Nanobody variants against a cyclophilin TM1367-like domain-containing protein

Target, cyclophilin TM1367-like domain-containing protein: MRIKLIFDEKEEVLAELFDTGCAKAIYDILPIEANLNTWGDEFYFSIPLEYPLDETATLKVKAGDIGYWPPGKAMAIFFGPTPASVDENPVPASEVNIIGRLLEDPAKLKKFKKFKKIKIVSL

Starting nanobody, numbered sequentially like the target: QVQLQESGGGLVQPGGSLRLSCAASGFTFSDYPLYWVRQAPEKGLEWVSTIFQSGIYKYYKDSVKGRFTVSRDNAKNTLYLQMNSLKPEDAAQYYCARDSDDEEYSFYRGQGTQVTVSS

In silico complex, binder last:
């Protein structure tokens, strides 16, 4: 399922949501608007969905992964190391459902850390 | 204008306790996750703990779980680290930190506070 990430109504990034229960539930509530938070090279933001950890739950993520983090009711977008990382790879604070991936170079998002808002739309 | 100031370090015996404080100003404190990092002599910075905005979600490096407790008082713009059962390997300069929005991963921190553990 193709989506577009729009940062402060200025920069756009293509992504996809997978064919999982959690990812479908997120797709069904698009469009989403939210205030961005950062945690190292991770964006996260609360969405109007409560969903438990599922069969995709993991601590092992890669730059470009999009997850759902139940404690924050949040989508998470990983684009580099987090405070918990020991190398260039992201490490989440706790397990996330893997719900999608960026279709563009994750390093592009490092330049977006000053942005305050995200909008997510279906394509 | 982001300012962070750590305090509460000192000398304790193994098994002892300390409580660190971090006074914050120059930003909306409740809008940010905060974390503690530490640096021992001849070592790099090491992540210790993160607390998210509400203070409910707290995460720790495995070696300090069950011994350290992070907390925050959003009304007082203050971050805390309660350190119990201190070990010699916990001796370090401790910093509170907030992410910077400026580039690749970087963060604001204060001057730090020294924790020394010796018999």
């Amino acid at each position: 399922m193709r989506i577009k990430l729009i940062f402060d109504e200025k920069e756009e990034v293509l992504a996809e949501l997978f064919d999982t229960g959690c990812a479908k539930a997120i797709y069904d509530i698009l469009p989403i608007e939210a205030n961005l938070n950062t945690w190292g090279d991770e964006f996260y933001f609360s969405i109007p969905l409560e969903y438990p950890l599922d069969e995709t739950a993991t601590l092992k993520v890669k730059a470009g992964d999009i997850g759902y983090w139940p404690p924050g009711k949040a989508m998470a977008i990983f684009f580099g190391p987090t405070p918990a990382s020991v190398d260039e790879n992201p490490v989440p604070a706790s397990e996330v459902n893997i719900i999608g991936r960026l279709l563009e170079d994750p390093a592009k998002l490092k330049k977006f850390k000053k942005f305050k808002k995200i909008k997510i739309v279906s394509l | 204008q982001v300012q962070l100031q750590e305090s509460g370090g000192g000398l304790v015996q193994p098994g002892g306790s300390l409580r660190l404080s971090c006074a914050a100003s120059g930003f909306t404190f409740s809008d940010y996750p905060l974390y503690w990092v530490r640096q021992a002599p001849e070592k790099g910075l090491e992540w210790v703990s993160t607390i998210f905005q509400s203070g409910i979600y707290k995460y720790y490096k495995d070696s300090v779980k069950g011994r350290f407790t992070v907390s925050r008082d959003n009304a007082k713009n203050t971050l805390y680290l309660q350190m119990n059962s201190l070990k010699p390997e916990d001796a370090a300069q401790y910093y509170c930190a907030r992410d910077s929005d400026d580039e690749e991963y970087s963060f604001y921190r204060g001057q730090g506070t020294q924790v020394t553990v010796s018999s």

Both the structures and the effect of each change on binding are computed, not measured.

1. Problem: The starting nanobody is the current lead. What does Y35W in its CDR1 do? Solution: The modelled interface deteriorates sharply. Y35 rests against target P83, whereas the tryptophan variant cannot be placed reliably on the target. The larger double ring may not fit the space available.

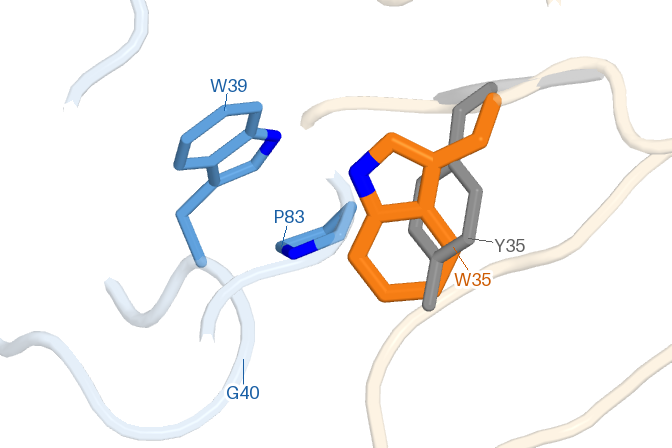
Y35W overlaid on the earlier pose near target W39, G40 and P83, with the old side chain gray, the new one orange and target residues blue. Only one of the repeated predictions is pictured each time, with dashes for its possible hydrogen bonds; some don't hold up in repeat predictions, and the text doesn't count them.

2. Problem: How does D99Y in CDR3 compare with the current lead? Solution: It is predicted to bind far more weakly. D99 lies against target W39 and hydrogen-bonds to the backbone of target W39 and G40. With tyrosine, no convincing complex emerges. A bulky ring probably cannot reproduce the bonds of a short carboxylate.

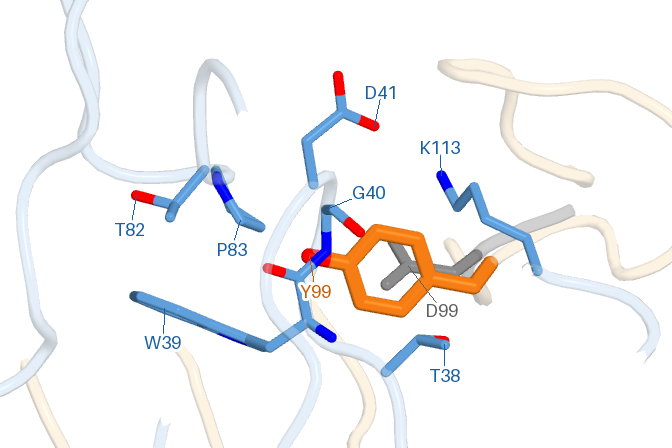
D99Y overlaid on the earlier pose, with target residues including T38, W39 and G40.

3. Problem: Is T50L in CDR2 expected to help or hurt? Solution: It is expected to hurt badly. T50 both touches and hydrogen-bonds to target W39, and the variant has no dependable binding position. Leucine adds bulk and removes the hydroxyl, and either change could be responsible.

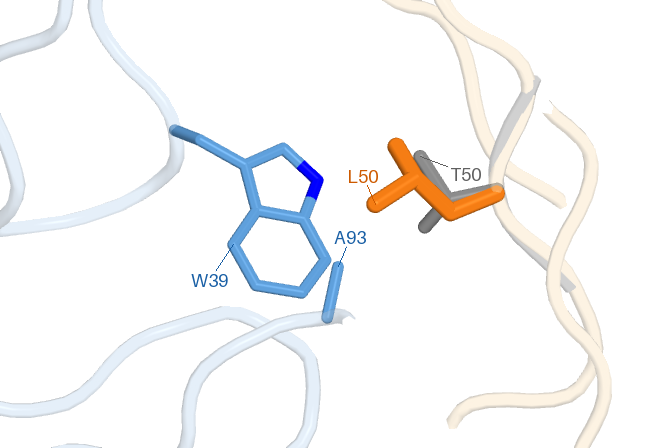
T50L overlaid on the earlier pose near target W39 and A93.

4. Problem: What about T50Y, which offers a hydroxyl on an aromatic ring? Solution: This variant is far inferior by the score. Its placement is uncertain, so nothing can be shown to replace threonine's bond to target W39. Tyrosine holds its hydroxyl much farther out, and together with the leucine result this suggests that the site needs a small side chain.

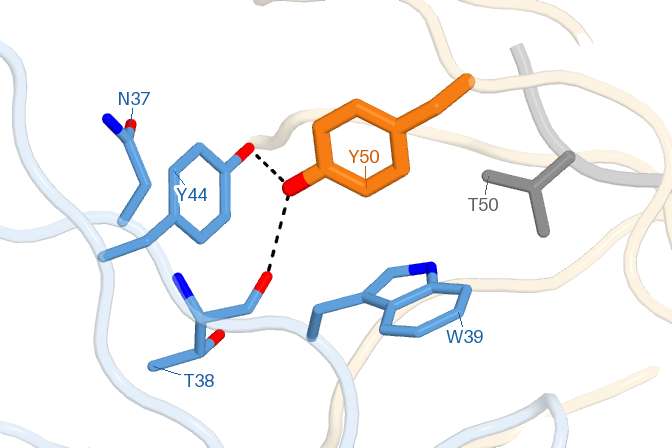
T50Y with target N37, T38, W39 and Y44.

5. Problem: What follows from Y35K in CDR1? Solution: Predicted binding is much weaker. The tyrosine ring that meets target P83 is gone, and the model finds no trustworthy arrangement. A charged amine is plausibly a poor partner for proline's nonpolar surface.

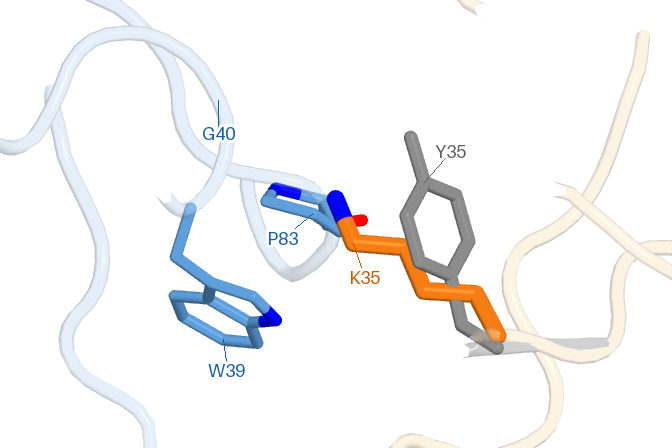
Y35K overlaid on the earlier pose near target W39, G40 and P83.

6. Problem: How does Y57L in CDR2 fare? Solution: It is about level by the score, and the current lead stays. Y57 lies against target P71 and hydrogen-bonds to its backbone, while leucine makes no lasting contact here. Binder F52 also loses touch with target A93. These contacts appear dispensable in this setting.

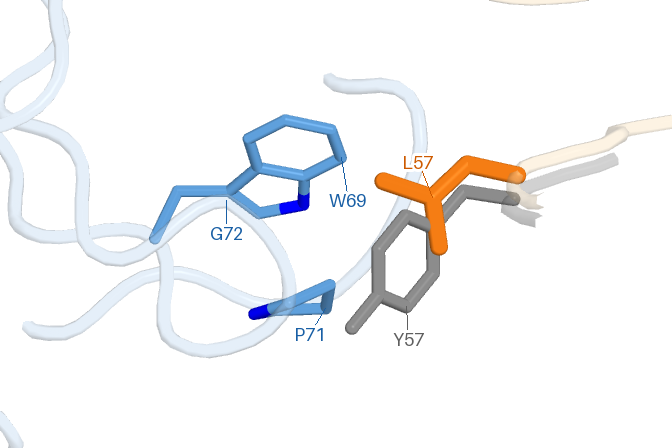
Y57L with target W69, P71 and G72.

7. Problem: What happens with D99N, which trades the CDR3 carboxylate for an amide of similar size? Solution: The modelled interface deteriorates severely. Aspartate's bonds to the backbone of target W39 and G40 give way to a complex with no reliable geometry. Since size hardly changes, the site probably depends on the negative charge or on having two oxygens to accept hydrogen bonds.

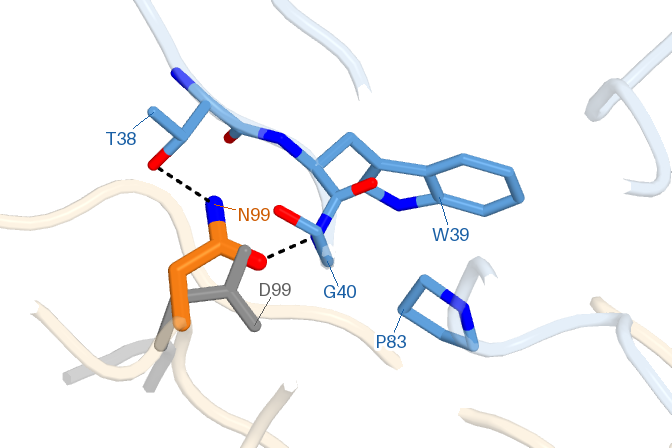
D99N with target T38, W39, G40 and P83.

8. Problem: What is the effect of reversing a CDR3 charge with E104K? Solution: Predicted binding is essentially unchanged, and the replacement is not kept. E104 only grazes target K110, and lysine finds no regular partner. Binder Y105 also loses its contact with target G40, so neither contact seems to contribute much.

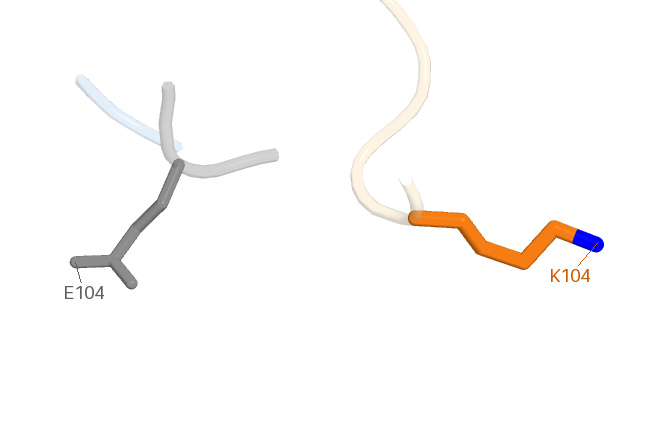
E104K, with the old binder overlaid on the new pose and no target residue near enough to draw.

9. Problem: How does Y105E in CDR3 compare? Solution: The modelled interface improves, and this variant becomes the current lead. Y105 sits against target G40, whereas glutamate has no persistent contact, so the contacts do not explain the gain.

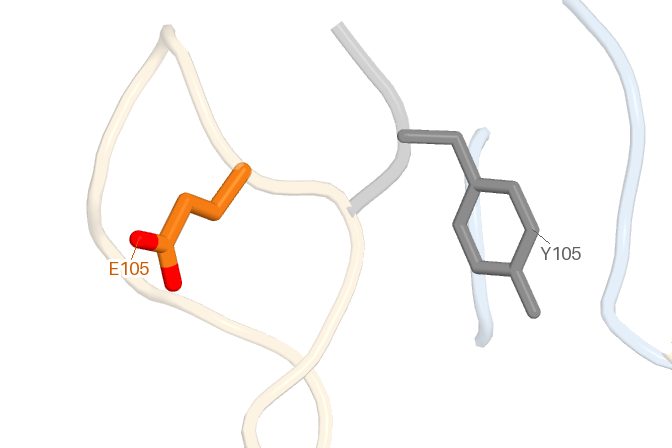
Y105E, with the old binder overlaid on the new pose and no target residue near enough to draw.

10. Problem: What comes of combining Y57L in CDR2 with D101E, E104D and F107Y in CDR3? Solution: The variant is predicted to bind more tightly, and all four replacements enter the current lead. L57 gives up tyrosine's backbone hydrogen bond but lies against both target W69 and P71, a suitably nonpolar patch. Binder position 101 exchanges a salt bridge to target K116 for glancing contact with target K113 and K114. Binder positions 104 and 107 have no regular partners before or after. No single replacement can be credited.

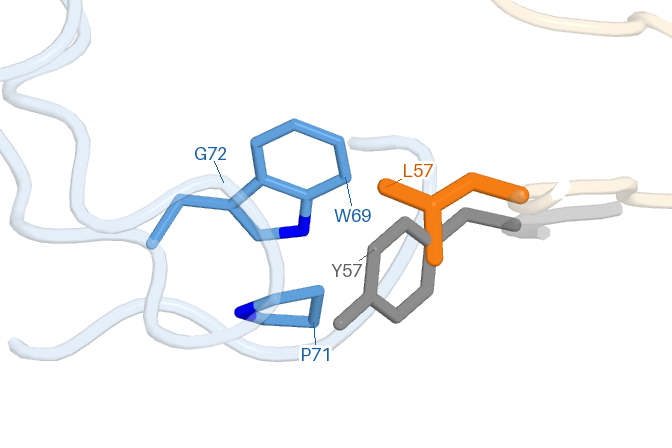
Y57L with target W69, P71 and G72.

11. Problem: What does lengthening a CDR3 acid through D99E do? Solution: It is expected to hurt greatly. In the current lead, D99 hydrogen-bonds to target T38 and to the backbone of target W39 and G40. Glutamate touches T38 and W39 but keeps only the G40 bond. Binder Y35 gains contact with target W39, while binder F52 loses target A93. Charge alone seems insufficient, as the extra methylene probably pushes the carboxylate out of position.

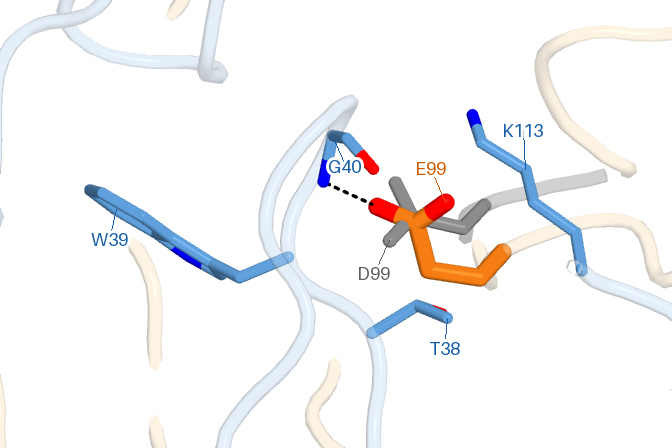
D99E with target T38, W39, G40 and K113.

12. Problem: How does E103P in CDR3 fare? Solution: It is superior by the score and joins the current lead. E103 lies against target K110 and K111, and proline retains only K110. The contacts do not account for the benefit, though proline's restricted backbone may steady a useful loop shape.

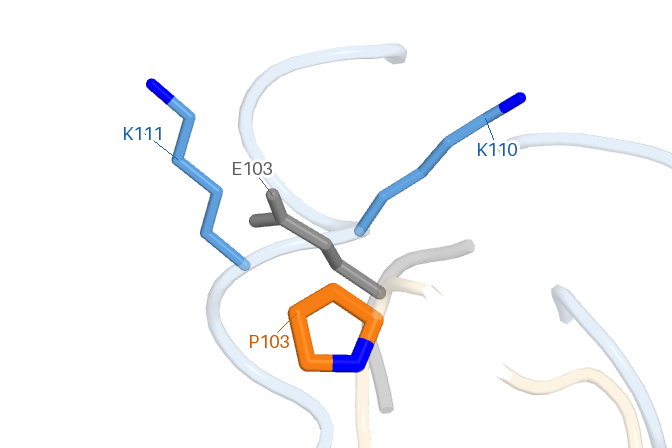
E103P with target K110 and K111.

13. Problem: With P103 now in the binder's loop, what does D99E do? Solution: Predicted binding is again far weaker. Glutamate still touches target T38 and W39, but of aspartate's hydrogen bonds only the one to the target G40 backbone survives. Binder Y35 gains target W39, while binder F52 loses target A93. Target Y44 also loses its contact with binder P33 and its hydrogen bond with binder Q53. The longer acid appears to disturb the surrounding interface too.

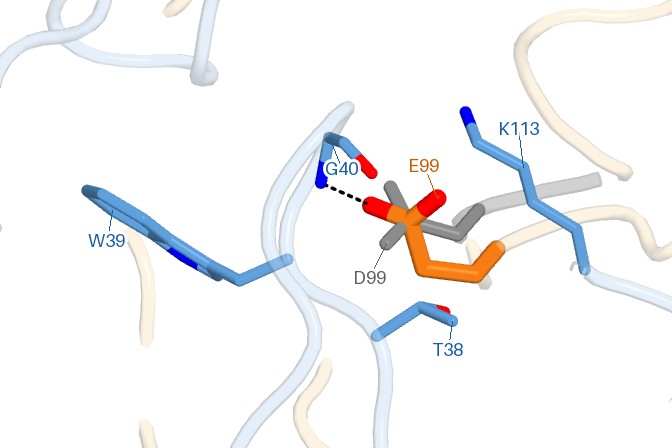
D99E with target T38, W39, G40 and K113.

14. Problem: What results from T50Y and L57I in CDR2 together with S100E and E101Q in CDR3? Solution: The modelled interface deteriorates heavily. In the current lead, T50 bonds to target W39, L57 meets target W69 and P71, S100 brushes target K113, and E101 lies along target K113 and K114. The variant cannot be positioned with confidence. T50Y is a likely contributor given its effect alone, but the other three are not cleared.

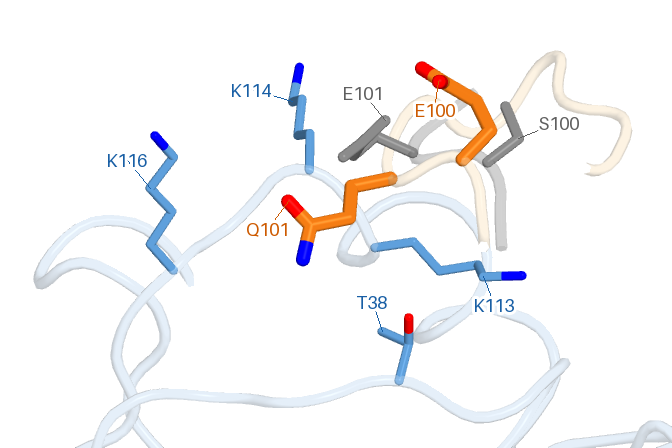
E101Q and S100E with target T38, K113, K114 and K116.

15. Problem: How does a variant with L34M in CDR1, S54G and L57F in CDR2, and E105I in CDR3 compare? Solution: By the score it is far inferior. F57 keeps leucine's contact with target P71 but not with target W69, and binder P33 loses target Y44. Binder positions 34, 54 and 105 make no lasting target contact in either form. They could act through loop shape or charge, so the cause remains unresolved.

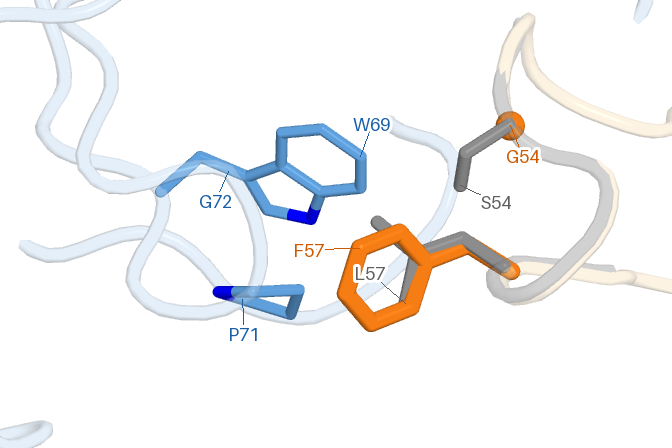
L57F and S54G with target W69, P71 and G72.

16. Problem: Is Y35L in CDR1 expected to help or hurt? Solution: It is expected to help, and it is carried into the current lead. Leucine preserves the contact with target P83, binder framework residue W47 now reaches target W39, and binder E101 forms a salt bridge with target K116. Set beside tyrosine, tryptophan and lysine, a compact nonpolar side chain may let the surfaces settle together more closely.

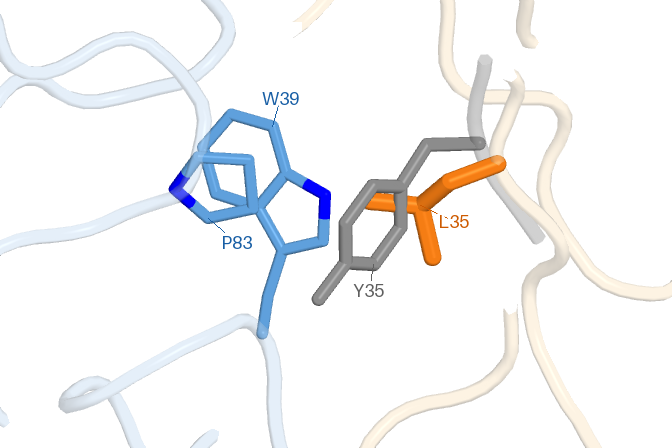
Y35L with target W39 and P83.

17. Problem: What follows from L34M in CDR1, L57Y in CDR2, and E101D and Y107P in CDR3? Solution: The variant is predicted to bind far more weakly. In the current lead, L34 has no regular target partner, L57 meets target W69 and P71, E101 engages target K113, K114 and K116, and Y107 just reaches target P83. No reliable complex remains for comparison. Y57 and D101 are both tolerated in the starting nanobody, which casts some suspicion on the methionine or the proline, but neither is tested alone.

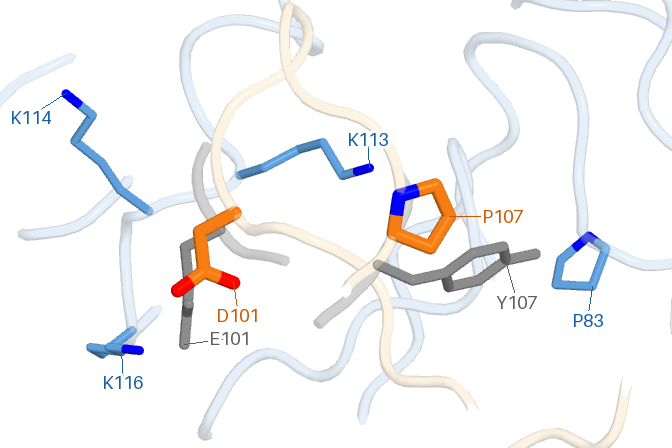
E101D and Y107P with target P83, K113, K114 and K116.

18. Problem: What does E101Q in CDR3 do on its own? Solution: The modelled interface deteriorates, and the current lead stays. E101 lies along target K113 and K114 and forms a salt bridge with target K116. Neutral glutamine instead makes a backbone-to-backbone hydrogen bond with K114. Binder D99 gains a salt bridge to target K113 but loses both its contact with target W39 and its bond to that residue's backbone. A negative charge at binder position 101 may therefore both suit the lysines and help leave D99 in place.

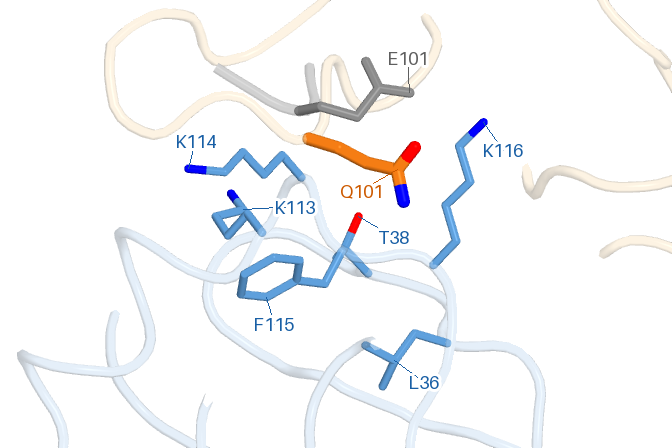
E101Q with target residues including T38, K113, K114 and K116.

The best design overall is variant 16, which carries Y35L, Y57L, D101E, E103P, E104D, Y105E and F107Y. It is far superior to the starting nanobody by the score, and its interface is predicted with confidence.

Final nanobody: QVQLQESGGGLVQPGGSLRLSCAASGFTFSDYPLLWVRQAPEKGLEWVSTIFQSGILKYYKDSVKGRFTVSRDNAKNTLYLQMNSLKPEDAAQYYCARDSEDPDESYYRGQGTQVTVSS

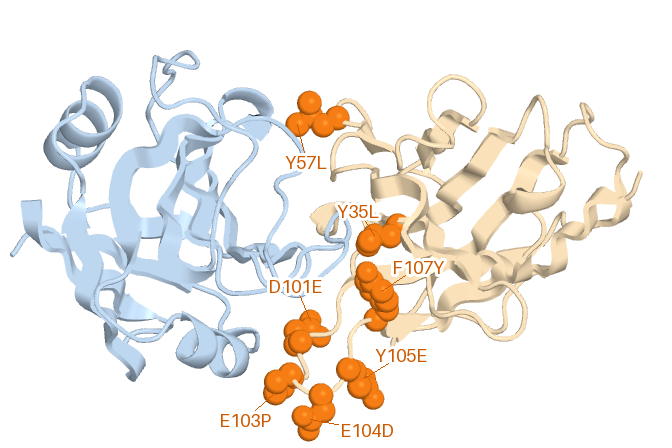
The whole final complex, with the target pale blue, the binder pale orange and side chains that differ from the start as orange spheres.

The predictions favor a binder that surrounds target W39 with its own W47, T50, F52 and D99. At binder position 99 they favor aspartate, a short acid that bonds to target T38 and the backbone of target W39 and G40. At position 50 they favor a small, hydrogen-bonding threonine, and at position 35 a compact nonpolar leucine against target P83. Binder F52 and Y59 lay aromatic rings against target W69 and A93, and binder Q53 bonds to target N37 and Y44, although these three and W47 are never varied.

Toward the target's lysines, the predictions favor glutamate at binder position 101 and proline at 103. Glutamate is preferred to tyrosine at 105 despite making no lasting contact. Leucine at 57 suits target W69 and P71, but shows no benefit alone. The single replacements to avoid, by these predictions, are tryptophan or lysine at 35, leucine or tyrosine at 50, glutamine at 101, and tyrosine, asparagine or glutamate at 99, where even aspartate's closest relatives carry a large computed cost.